# Substitutions in an antibody Fv designed against dynein light chain roadblock

The target was metazoan dynein light chain roadblock.

Target sequence: MSEVEETLKRIQSHKGVLGVIVVNQEGIPIRTTMDNATTVQYAGLLHSLTAKTRVTVRDLDPMNELYFLRIRTKKHEIMVAPDKDYLLIVVQNPSSNS

Starting Fv, with the heavy and light chains each numbered sequentially: VH: QVQLVQSGAEVKKPGSSVKVSCKASGYTFRKAATHWVRQAPGQGLEWMGVIRPRLDTTDYNQRFKGRVTITADESTSTAYMELSSLRSEDTAVYYCAREQTGKPGFDYWGQGTLVTVSS VL: DIVMTQTPLSLSVTPGQPASISCRSSRSLTVSDFFNALHWYLQKPGQSPQLLIYKVSERFIGVPDRFSGSGSGTDFTLKISRVEAEDVGVYYCSQDLLPPPTFGQGTKLEIK

Computed backbone of the complex, before any changes:
Amino acid sequence: MSEVEETLKRIQSHKGVLGVIVVNQEGIPIRTTMDNATTVQYAGLLHSLTAKTRVTVRDLDPMNELYFLRIRTKKHEIMVAPDKDYLLIVVQNPSSNS
Amino acid sequence: QVQLVQSGAEVKKPGSSVKVSCKASGYTFRKAATHWVRQAPGQGLEWMGVIRPRLDTTDYNQRFKGRVTITADESTSTAYMELSSLRSEDTAVYYCAREQTGKPGFDYWGQGTLVTVSS
Amino acid sequence: DIVMTQTPLSLSVTPGQPASISCRSSRSLTVSDFFNALHWYLQKPGQSPQLLIYKVSERFIGVPDRFSGSGSGTDFTLKISRVEAEDVGVYYCSQDLLPPPTFGQGTKLEIK
Repeated sequence: MSEVEETLKRIQSHKGVLGVIVVNQEGIPIRTTMDNATTVQYAGLLHSLTAKTRVTVRDLDPMNELYFLRIRTKKHEIMVAPDKDYLLIVVQNPSSNS
Repeated sequence: QVQLVQSGAEVKKPGSSVKVSCKASGYTFRKAATHWVRQAPGQGLEWMGVIRPRLDTTDYNQRFKGRVTITADESTSTAYMELSSLRSEDTAVYYCAREQTGKPGFDYWGQGTLVTVSS
Repeated sequence: DIVMTQTPLSLSVTPGQPASISCRSSRSLTVSDFFNALHWYLQKPGQSPQLLIYKVSERFIGVPDRFSGSGSGTDFTLKISRVEAEDVGVYYCSQDLLPPPTFGQGTKLEIK
């Protein structure tokens, strides 16, 4: 857990980061900087999407692997990346701040 | 010294609208969510919605669909809740409440604003 | 919506005696050891609600240690080890796991 806490702190310090969620391999959120309802919703949906995306990448090229997933929406950009034994979800501004 | 100060009591007629203000002090307004919760006389607590300035999101209880609008003015650290098409059952005390990012729970509440809807 | 059911709805206690309030949710509120969506509030007569306990068992700043929370899954308990006159009011449990956040019906605590 100390490595997870250190990573969370480092990412939260970046400009434009609105929230960080750490999810274990089973899709269970274990750390968050966001509200509970947002955390549970994001963790479940993005863990499921990431799992399917990994399958897609492997089906396109069996020698490849998913490094991260970036989703840009009207309001936010969402980054999803494995970090050791955890899945890291970062919610951030889609553009440079004011 | 966190404080949420709400606008005064209002008496309204059915079909009209009310807008309650909630001025925050003692903390960085943008970094916290502001929730609205109401309490009908002698009744329990009912969540109405939330504004999260940092995330630029607003969420509402579907029970109020289309009747509630929550806004904020970051320059004055003030949140607003507007309830339209008022009915007699909307008579209640309306509270604003703070939720800190990453610390769940409504840790500080305004003093409440009584809204009475009568013909 | 997640339904929160409190028992009892009214409680009359002799000063100095313990009190216990139960809260049951219509679905599990415990996601992990670090992520619990159950909170307790006290509304004293004529006042706004105040946070007592968050995340099942964490006392909010300034809350006396005679207040304790416990439970997991769907069953939660607030205990007051020695009730004092200032503890009079209505106690609410709440959940913020899924929108909308919801509250129990309240438990009114009175002094005998």

All structures and binding outcomes here were predicted by computer from modelled interfaces, and none was measured.

## Step 1: light P101V

Light P101, in CDR-L3, had no steady contact with the target. Replacing it with valine was predicted to strengthen binding, so the variant became the parent sequence, the best design so far against which the next step was judged.

The valine made no steady contact either, so the interface did not explain the gain. Removing proline's backbone constraint may have let the loop settle differently.

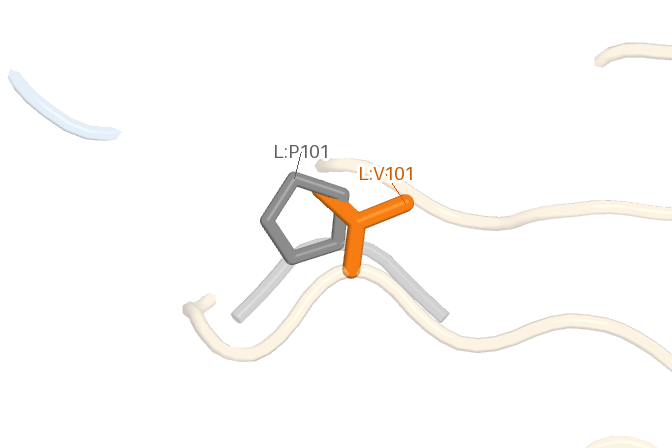
Light P101V, with the old side chain in gray and the new one in orange; target residues, blue in these close-ups, are too distant to be drawn here. Here and below, any dashes link polar atoms that lie close in one sampled model; the text follows the consensus of the predictions, so the two can differ.

## Step 2: heavy L55H

Heavy L55, in CDR-H2, lay against target L18, M34 and H76 and formed a backbone hydrogen bond to H76. With histidine in its place, predicted affinity decreased sharply, and the parent sequence was kept.

The variant could not be placed on the target with confidence, so it had no contacts to read. Leucine suits the hydrophobic side chains of target L18 and M34, and a flat, polar imidazole probably fitted them poorly.

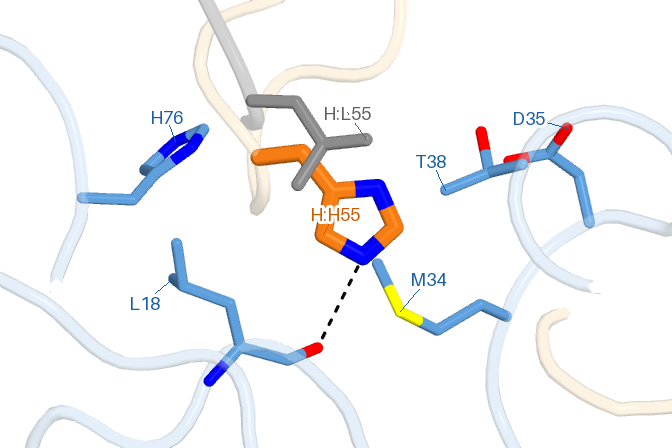
Heavy L55H with target L18, M34, D35, T38 and H76.

## Step 3: light F34R

In CDR-L1, the ring of light F34 rested against target R31. The substitution to arginine was predicted to destabilize the complex and was not carried forward.

The arginine still packed against target R31 and formed a salt bridge with target E5, but it also brought its positive charge close to that of R31. Nearby, light S32 lost its hydrogen bond to the backbone of target P29. The repulsion and the lost bond may together have outweighed the new salt bridge.

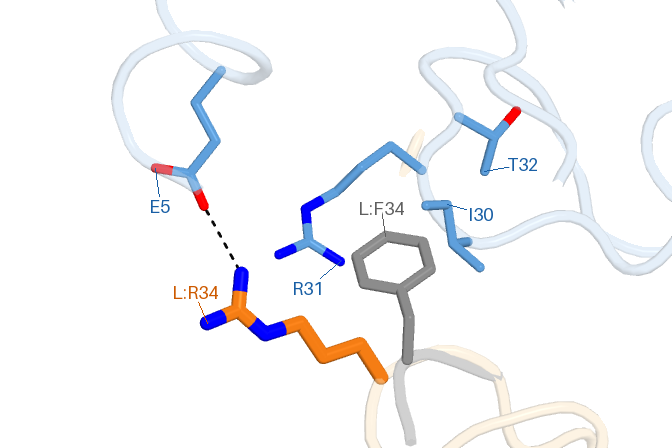
Light F34R with target E5, I30, R31 and T32.

## Step 4: heavy L55N, heavy T101Q and light L97V

Heavy L55 was packed against target L18, M34 and H76. Heavy T101 in CDR-H3 only grazed target T33, and light L97 in CDR-L3 brushed target N36, A37 and V40. With all three replaced, the modelled interaction got much weaker, and the parent sequence stayed as it was.

No reliable binding geometry emerged, and the loss could not be assigned to one substitution. Heavy L55N was a plausible cause because, like the histidine in step 2, it put a polar group against a hydrophobic patch.

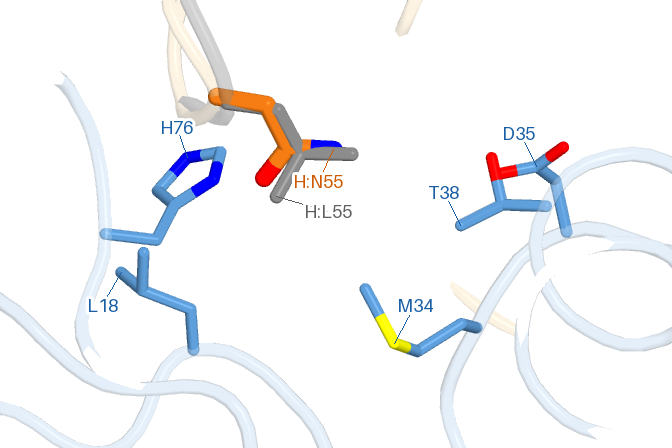
Heavy L55N, laid onto the parent's pose, with target L18, M34, D35, T38 and H76.

## Step 5: heavy T101Q

Heavy T101, with its marginal contact to target T33, was next changed to glutamine on its own. Predicted affinity increased, and the variant became the parent sequence.

The glutamine hydrogen-bonded to the backbone of target L18 and T33, while the neighbouring heavy G102 gained a backbone-to-backbone hydrogen bond with T33. The longer side chain apparently carried its amide to main-chain groups that threonine could not reach. The result also suggested that the loss in step 4 came from heavy L55N, light L97V or the combination.

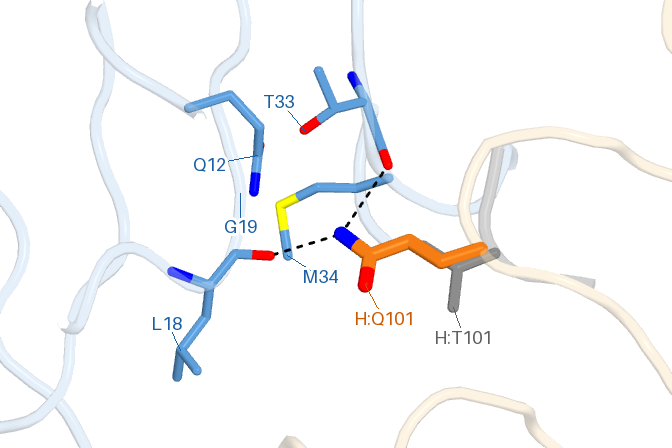
Heavy T101Q with target Q12, L18, G19, T33 and M34.

## Step 6: heavy T57N and light V31G

Heavy T57 in CDR-H2 made no consistent contact with the target, whereas light V31 in CDR-L1 sat against target P29. The pair of substitutions was predicted to weaken binding greatly, and neither was retained.

The model found no convincing pose for this variant. Glycine removed the side chain that had met the proline ring and probably loosened the loop too. That was a likely source of the loss, although heavy T57N could also have contributed.

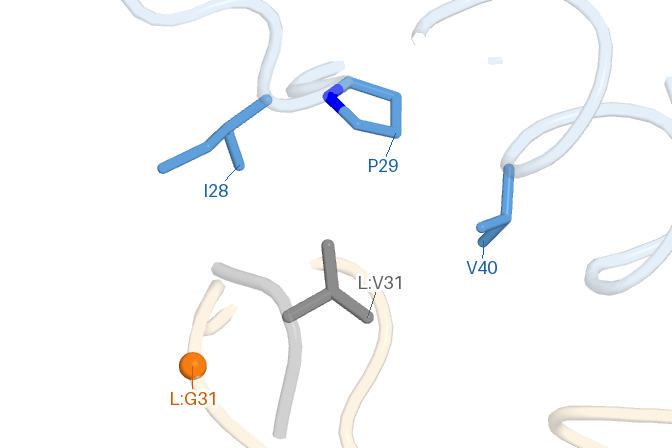
Light V31G with target I28, P29 and V40.

## Step 7: light F35I

Light F35, in CDR-L1, packed against target P29, T32 and T39. Isoleucine here was predicted to stabilize the complex and entered the parent sequence.

The isoleucine kept only the contact with target P29, so the gain was not explained by more extensive packing. A smaller, branched side chain may have fitted more comfortably than the ring while keeping the position hydrophobic.

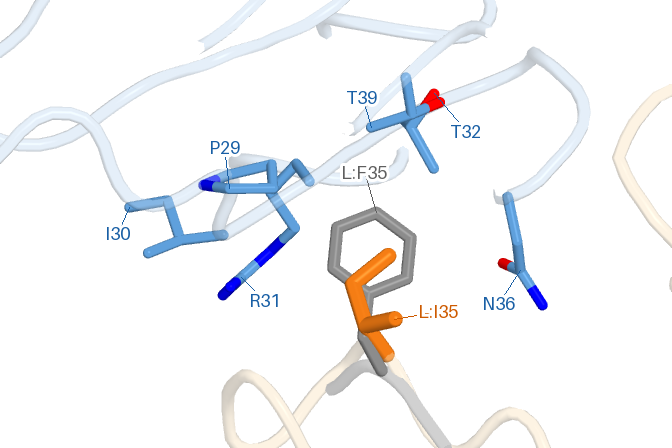
Light F35I with target P29, I30, R31, T32, N36 and T39.

## Step 8: heavy R54L and light N36V

Heavy R54, in CDR-H2, lay along target L18 and hydrogen-bonded to the backbone of target V17. Light N36, in CDR-L1, had no lasting target contact. The modelled interaction got stronger with the two substitutions, and both were carried forward.

Heavy L54 gave up the hydrogen bond but still packed against target L18. Light V36 just touched target N36, and the adjacent light I35 gained packing with target I30 and T32. Leucine may have been a better partner for the hydrophobic L18, or the valine may have helped seat CDR-L1. Their contributions were not separated.

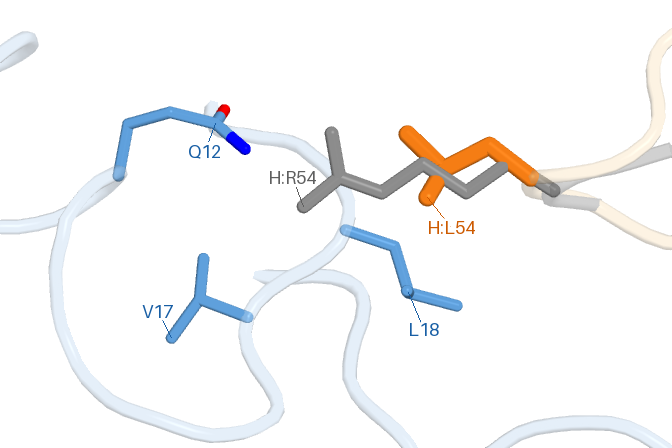
Heavy R54L with target Q12, V17 and L18.

## Step 9: light T30V

Light T30, in CDR-L1, did not steadily touch the target. Changing it to valine left predicted affinity about the same, and the parent sequence kept its threonine.

The valine also stayed clear of the target. The two side chains have nearly the same shape, and exchanging a hydroxyl for a methyl group outside the contact surface probably mattered little.

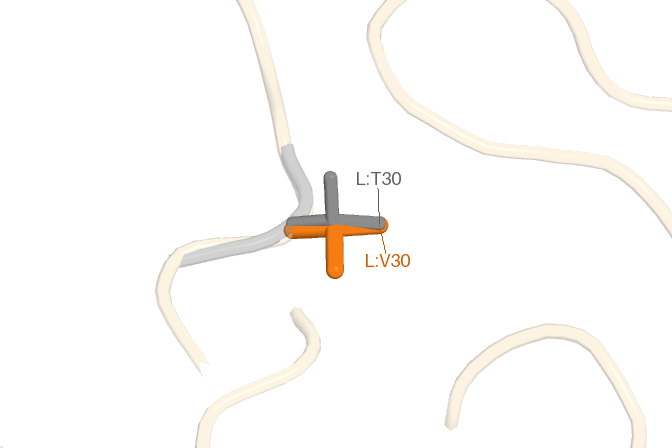
Light T30V, with no target residue near enough to be drawn.

## Step 10: light D96V

Light D96, in CDR-L3, packed against target N36 and formed a hydrogen bond with it. Valine was predicted to destabilize the complex severely, so the aspartate stayed.

The valine only skimmed target N36 and A37. Light P99 gained packing with target A37, but heavy G102 lost its backbone hydrogen bond with target T33, and light I35 lost contact with target I30. A carboxylate can accept a hydrogen bond from an asparagine amide, which valine cannot do. Changes in both chains suggested that this bond had helped position the whole Fv.

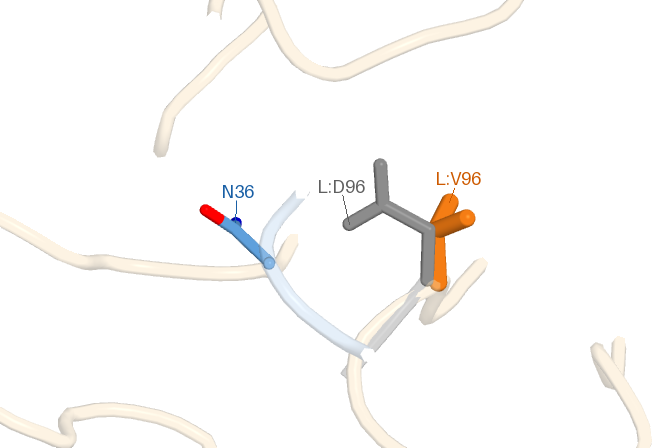
Light D96V with target N36.

## Step 11: light F34E, A37G and L98Y

Light F34 lay against target R31, light A37 was barely in reach of target N36, and light L98 in CDR-L3 had no steady contact. Together, the three substitutions were predicted to strengthen binding, and all joined the parent sequence.

Light E34 kept the packing with target R31, though its negative charge lay near that of target E5. Light G37 still only grazed target N36, while light Y98 reached target V40. Further packing appeared between light I35 and target R31, light L97 and target N36, and light P99 and target A37.

Unlike the arginine in step 3, glutamate would not repel target R31. Glycine may have made room for a closer approach, and tyrosine offered a broad face to target V40. None was tested alone, so the gain belonged to the set.

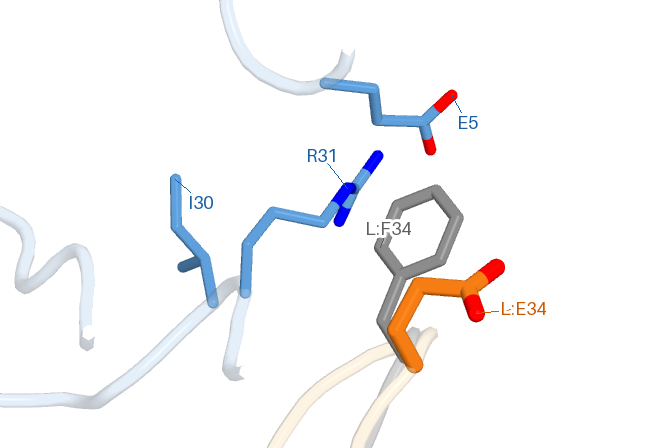
Light F34E with target E5, I30 and R31.

## Step 12: heavy L54M

Heavy L54 was in contact with target L18. With methionine there, the modelled interaction was essentially unchanged, and the parent sequence retained leucine.

The methionine packed against the same target residue. This contact seemed to accept either hydrophobic side chain, whether branched or straight.

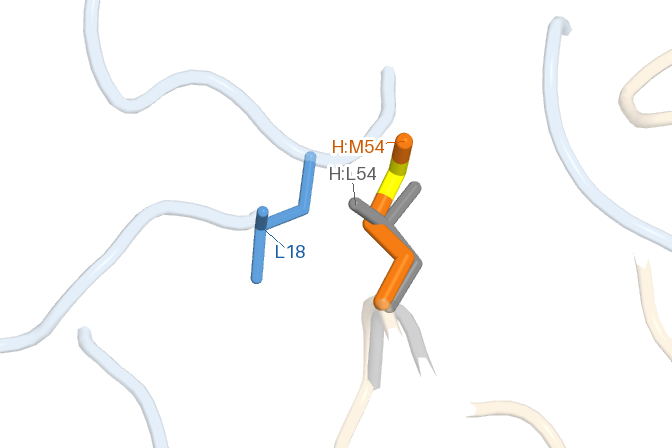
Heavy L54M with target L18.

## Step 13: heavy T57R, light S32Q and light G37E

Heavy T57 had no steady partner on the target. Light S32 hydrogen-bonded to the backbone of target P29 and packed against target I30, and light G37 lay at the edge of contact with target N36. Predicted affinity decreased steeply when all three were replaced, and the variant was dropped.

Its position on the target was too uncertain to interpret. Glutamine may have been too long to reproduce the serine's hydrogen bond, and glutamate may have crowded the space at light position 37. An effect of heavy T57R could not be excluded.

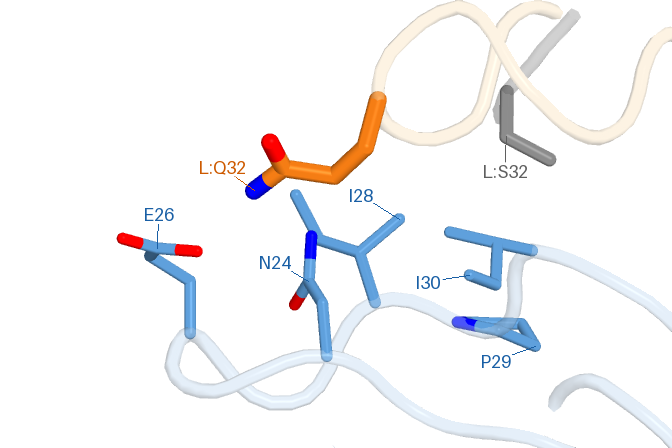
Light S32Q, laid onto the parent's pose, with target N24, E26, I28, P29 and I30.

## Step 14: light E34D and G37I

Light E34 rested against target R31, close to the like charge of target E5, and light G37 made only slight contact with target N36. These two substitutions were predicted to weaken binding by a wide margin, leaving the parent sequence in place.

Light D34 formed a salt bridge with target R31, light I37 packed against target N36, and light L97 gained contact with target V40. However, light D96 lost its hydrogen bond to target N36, and light I35 lost its packing with target R31 and T32. The bulky isoleucine may have disturbed the arrangement around N36, though the shorter aspartate could also have shifted the loop. As in step 3, a new salt bridge did not ensure a predicted gain.

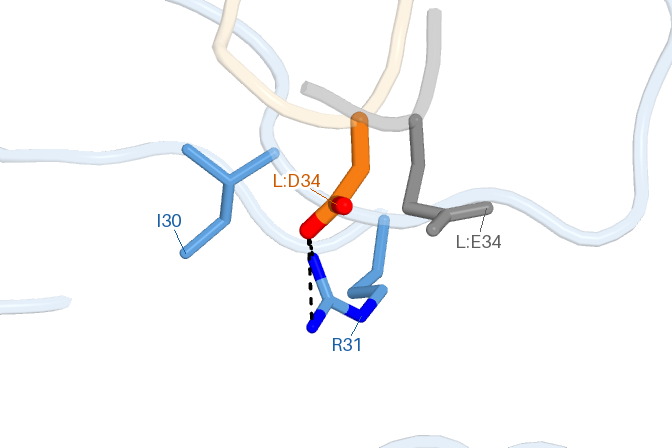
Light E34D with target I30 and R31.

## Step 15: light V31F and G37Y

Light V31 packed against target P29, and light G37 scarcely touched target N36. With aromatic residues at both positions, the modelled interaction got far weaker, and neither substitution was kept.

No dependable pose was obtained, but either ring may have been too large for its site. Every variant that enlarged light G37 had fared badly in the predictions, although each also carried other changes.

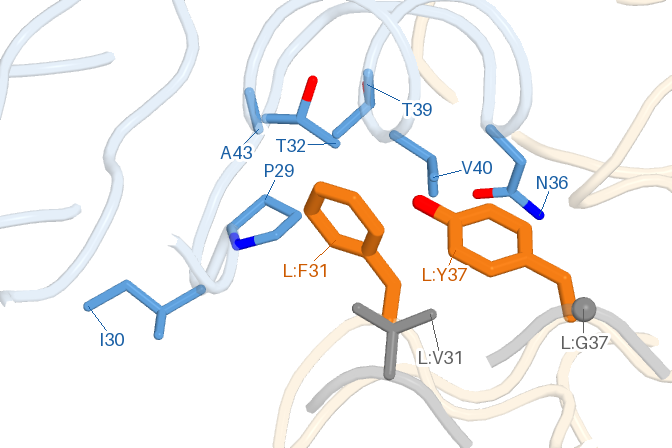
Light V31F and G37Y, laid onto the parent's pose, with target P29, I30, T32, N36, T39, V40 and A43.

## The final design

The best design was the one from step 11. It carried heavy R54L and T101Q, with light F34E, F35I, N36V, A37G, L98Y and P101V. Its interface was modelled with confidence, and it was predicted to bind much more strongly than the starting Fv.

Final sequence: VH: QVQLVQSGAEVKKPGSSVKVSCKASGYTFRKAATHWVRQAPGQGLEWMGVIRPLLDTTDYNQRFKGRVTITADESTSTAYMELSSLRSEDTAVYYCAREQQGKPGFDYWGQGTLVTVSS VL: DIVMTQTPLSLSVTPGQPASISCRSSRSLTVSDEIVGLHWYLQKPGQSPQLLIYKVSERFIGVPDRFSGSGSGTDFTLKISRVEAEDVGVYYCSQDLYPPVTFGQGTKLEIK

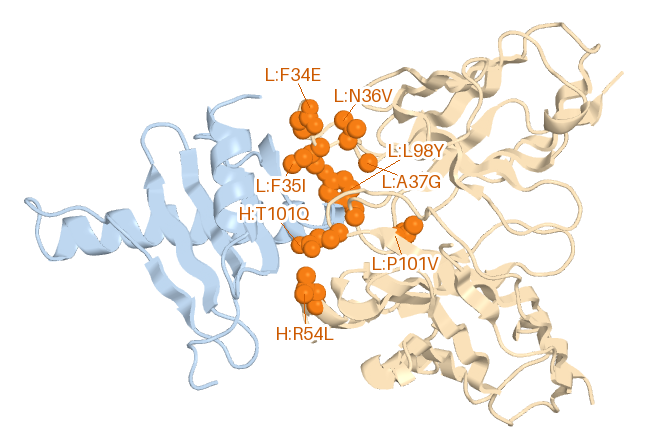
The whole final complex, with the target in pale blue, the Fv in pale orange and the side chains that differ from the start as orange spheres.

## What the predictions favored against this target

On the heavy chain, the predictions favored hydrophobic side chains against target L18 and M34. Heavy position 55 needed leucine among the residues tried, while position 54 took leucine or methionine. Glutamine at heavy 101 supplied a polar group long enough to reach the backbone of target L18. The final model also had a salt bridge from heavy R52 to target D35 and a backbone hydrogen bond from heavy D56 to target K75, though neither heavy residue was varied.

On the light chain, the favored design held the target stretch from P29 to T32 with modestly sized residues: V31 and I35 for packing, and S32 for a hydrogen bond to the backbone. Light E34 lay against target R31. Light D96 provided the hydrogen-bonding partner for target N36, and light L97, Y98 and P99 covered the helix at target N36, V40 and A37, respectively. Valine at light 101 was favored without any steady contact.

Single substitutions argued against histidine at heavy 55, arginine at light 34 and valine at light 96. Combined substitutions argued, less firmly, against asparagine at heavy 55, glycine or phenylalanine at light 31, a longer side chain at light 32 and bulk at light 37. The predictions did not favor new salt bridges that came at the expense of existing hydrogen bonds to target P29 or N36.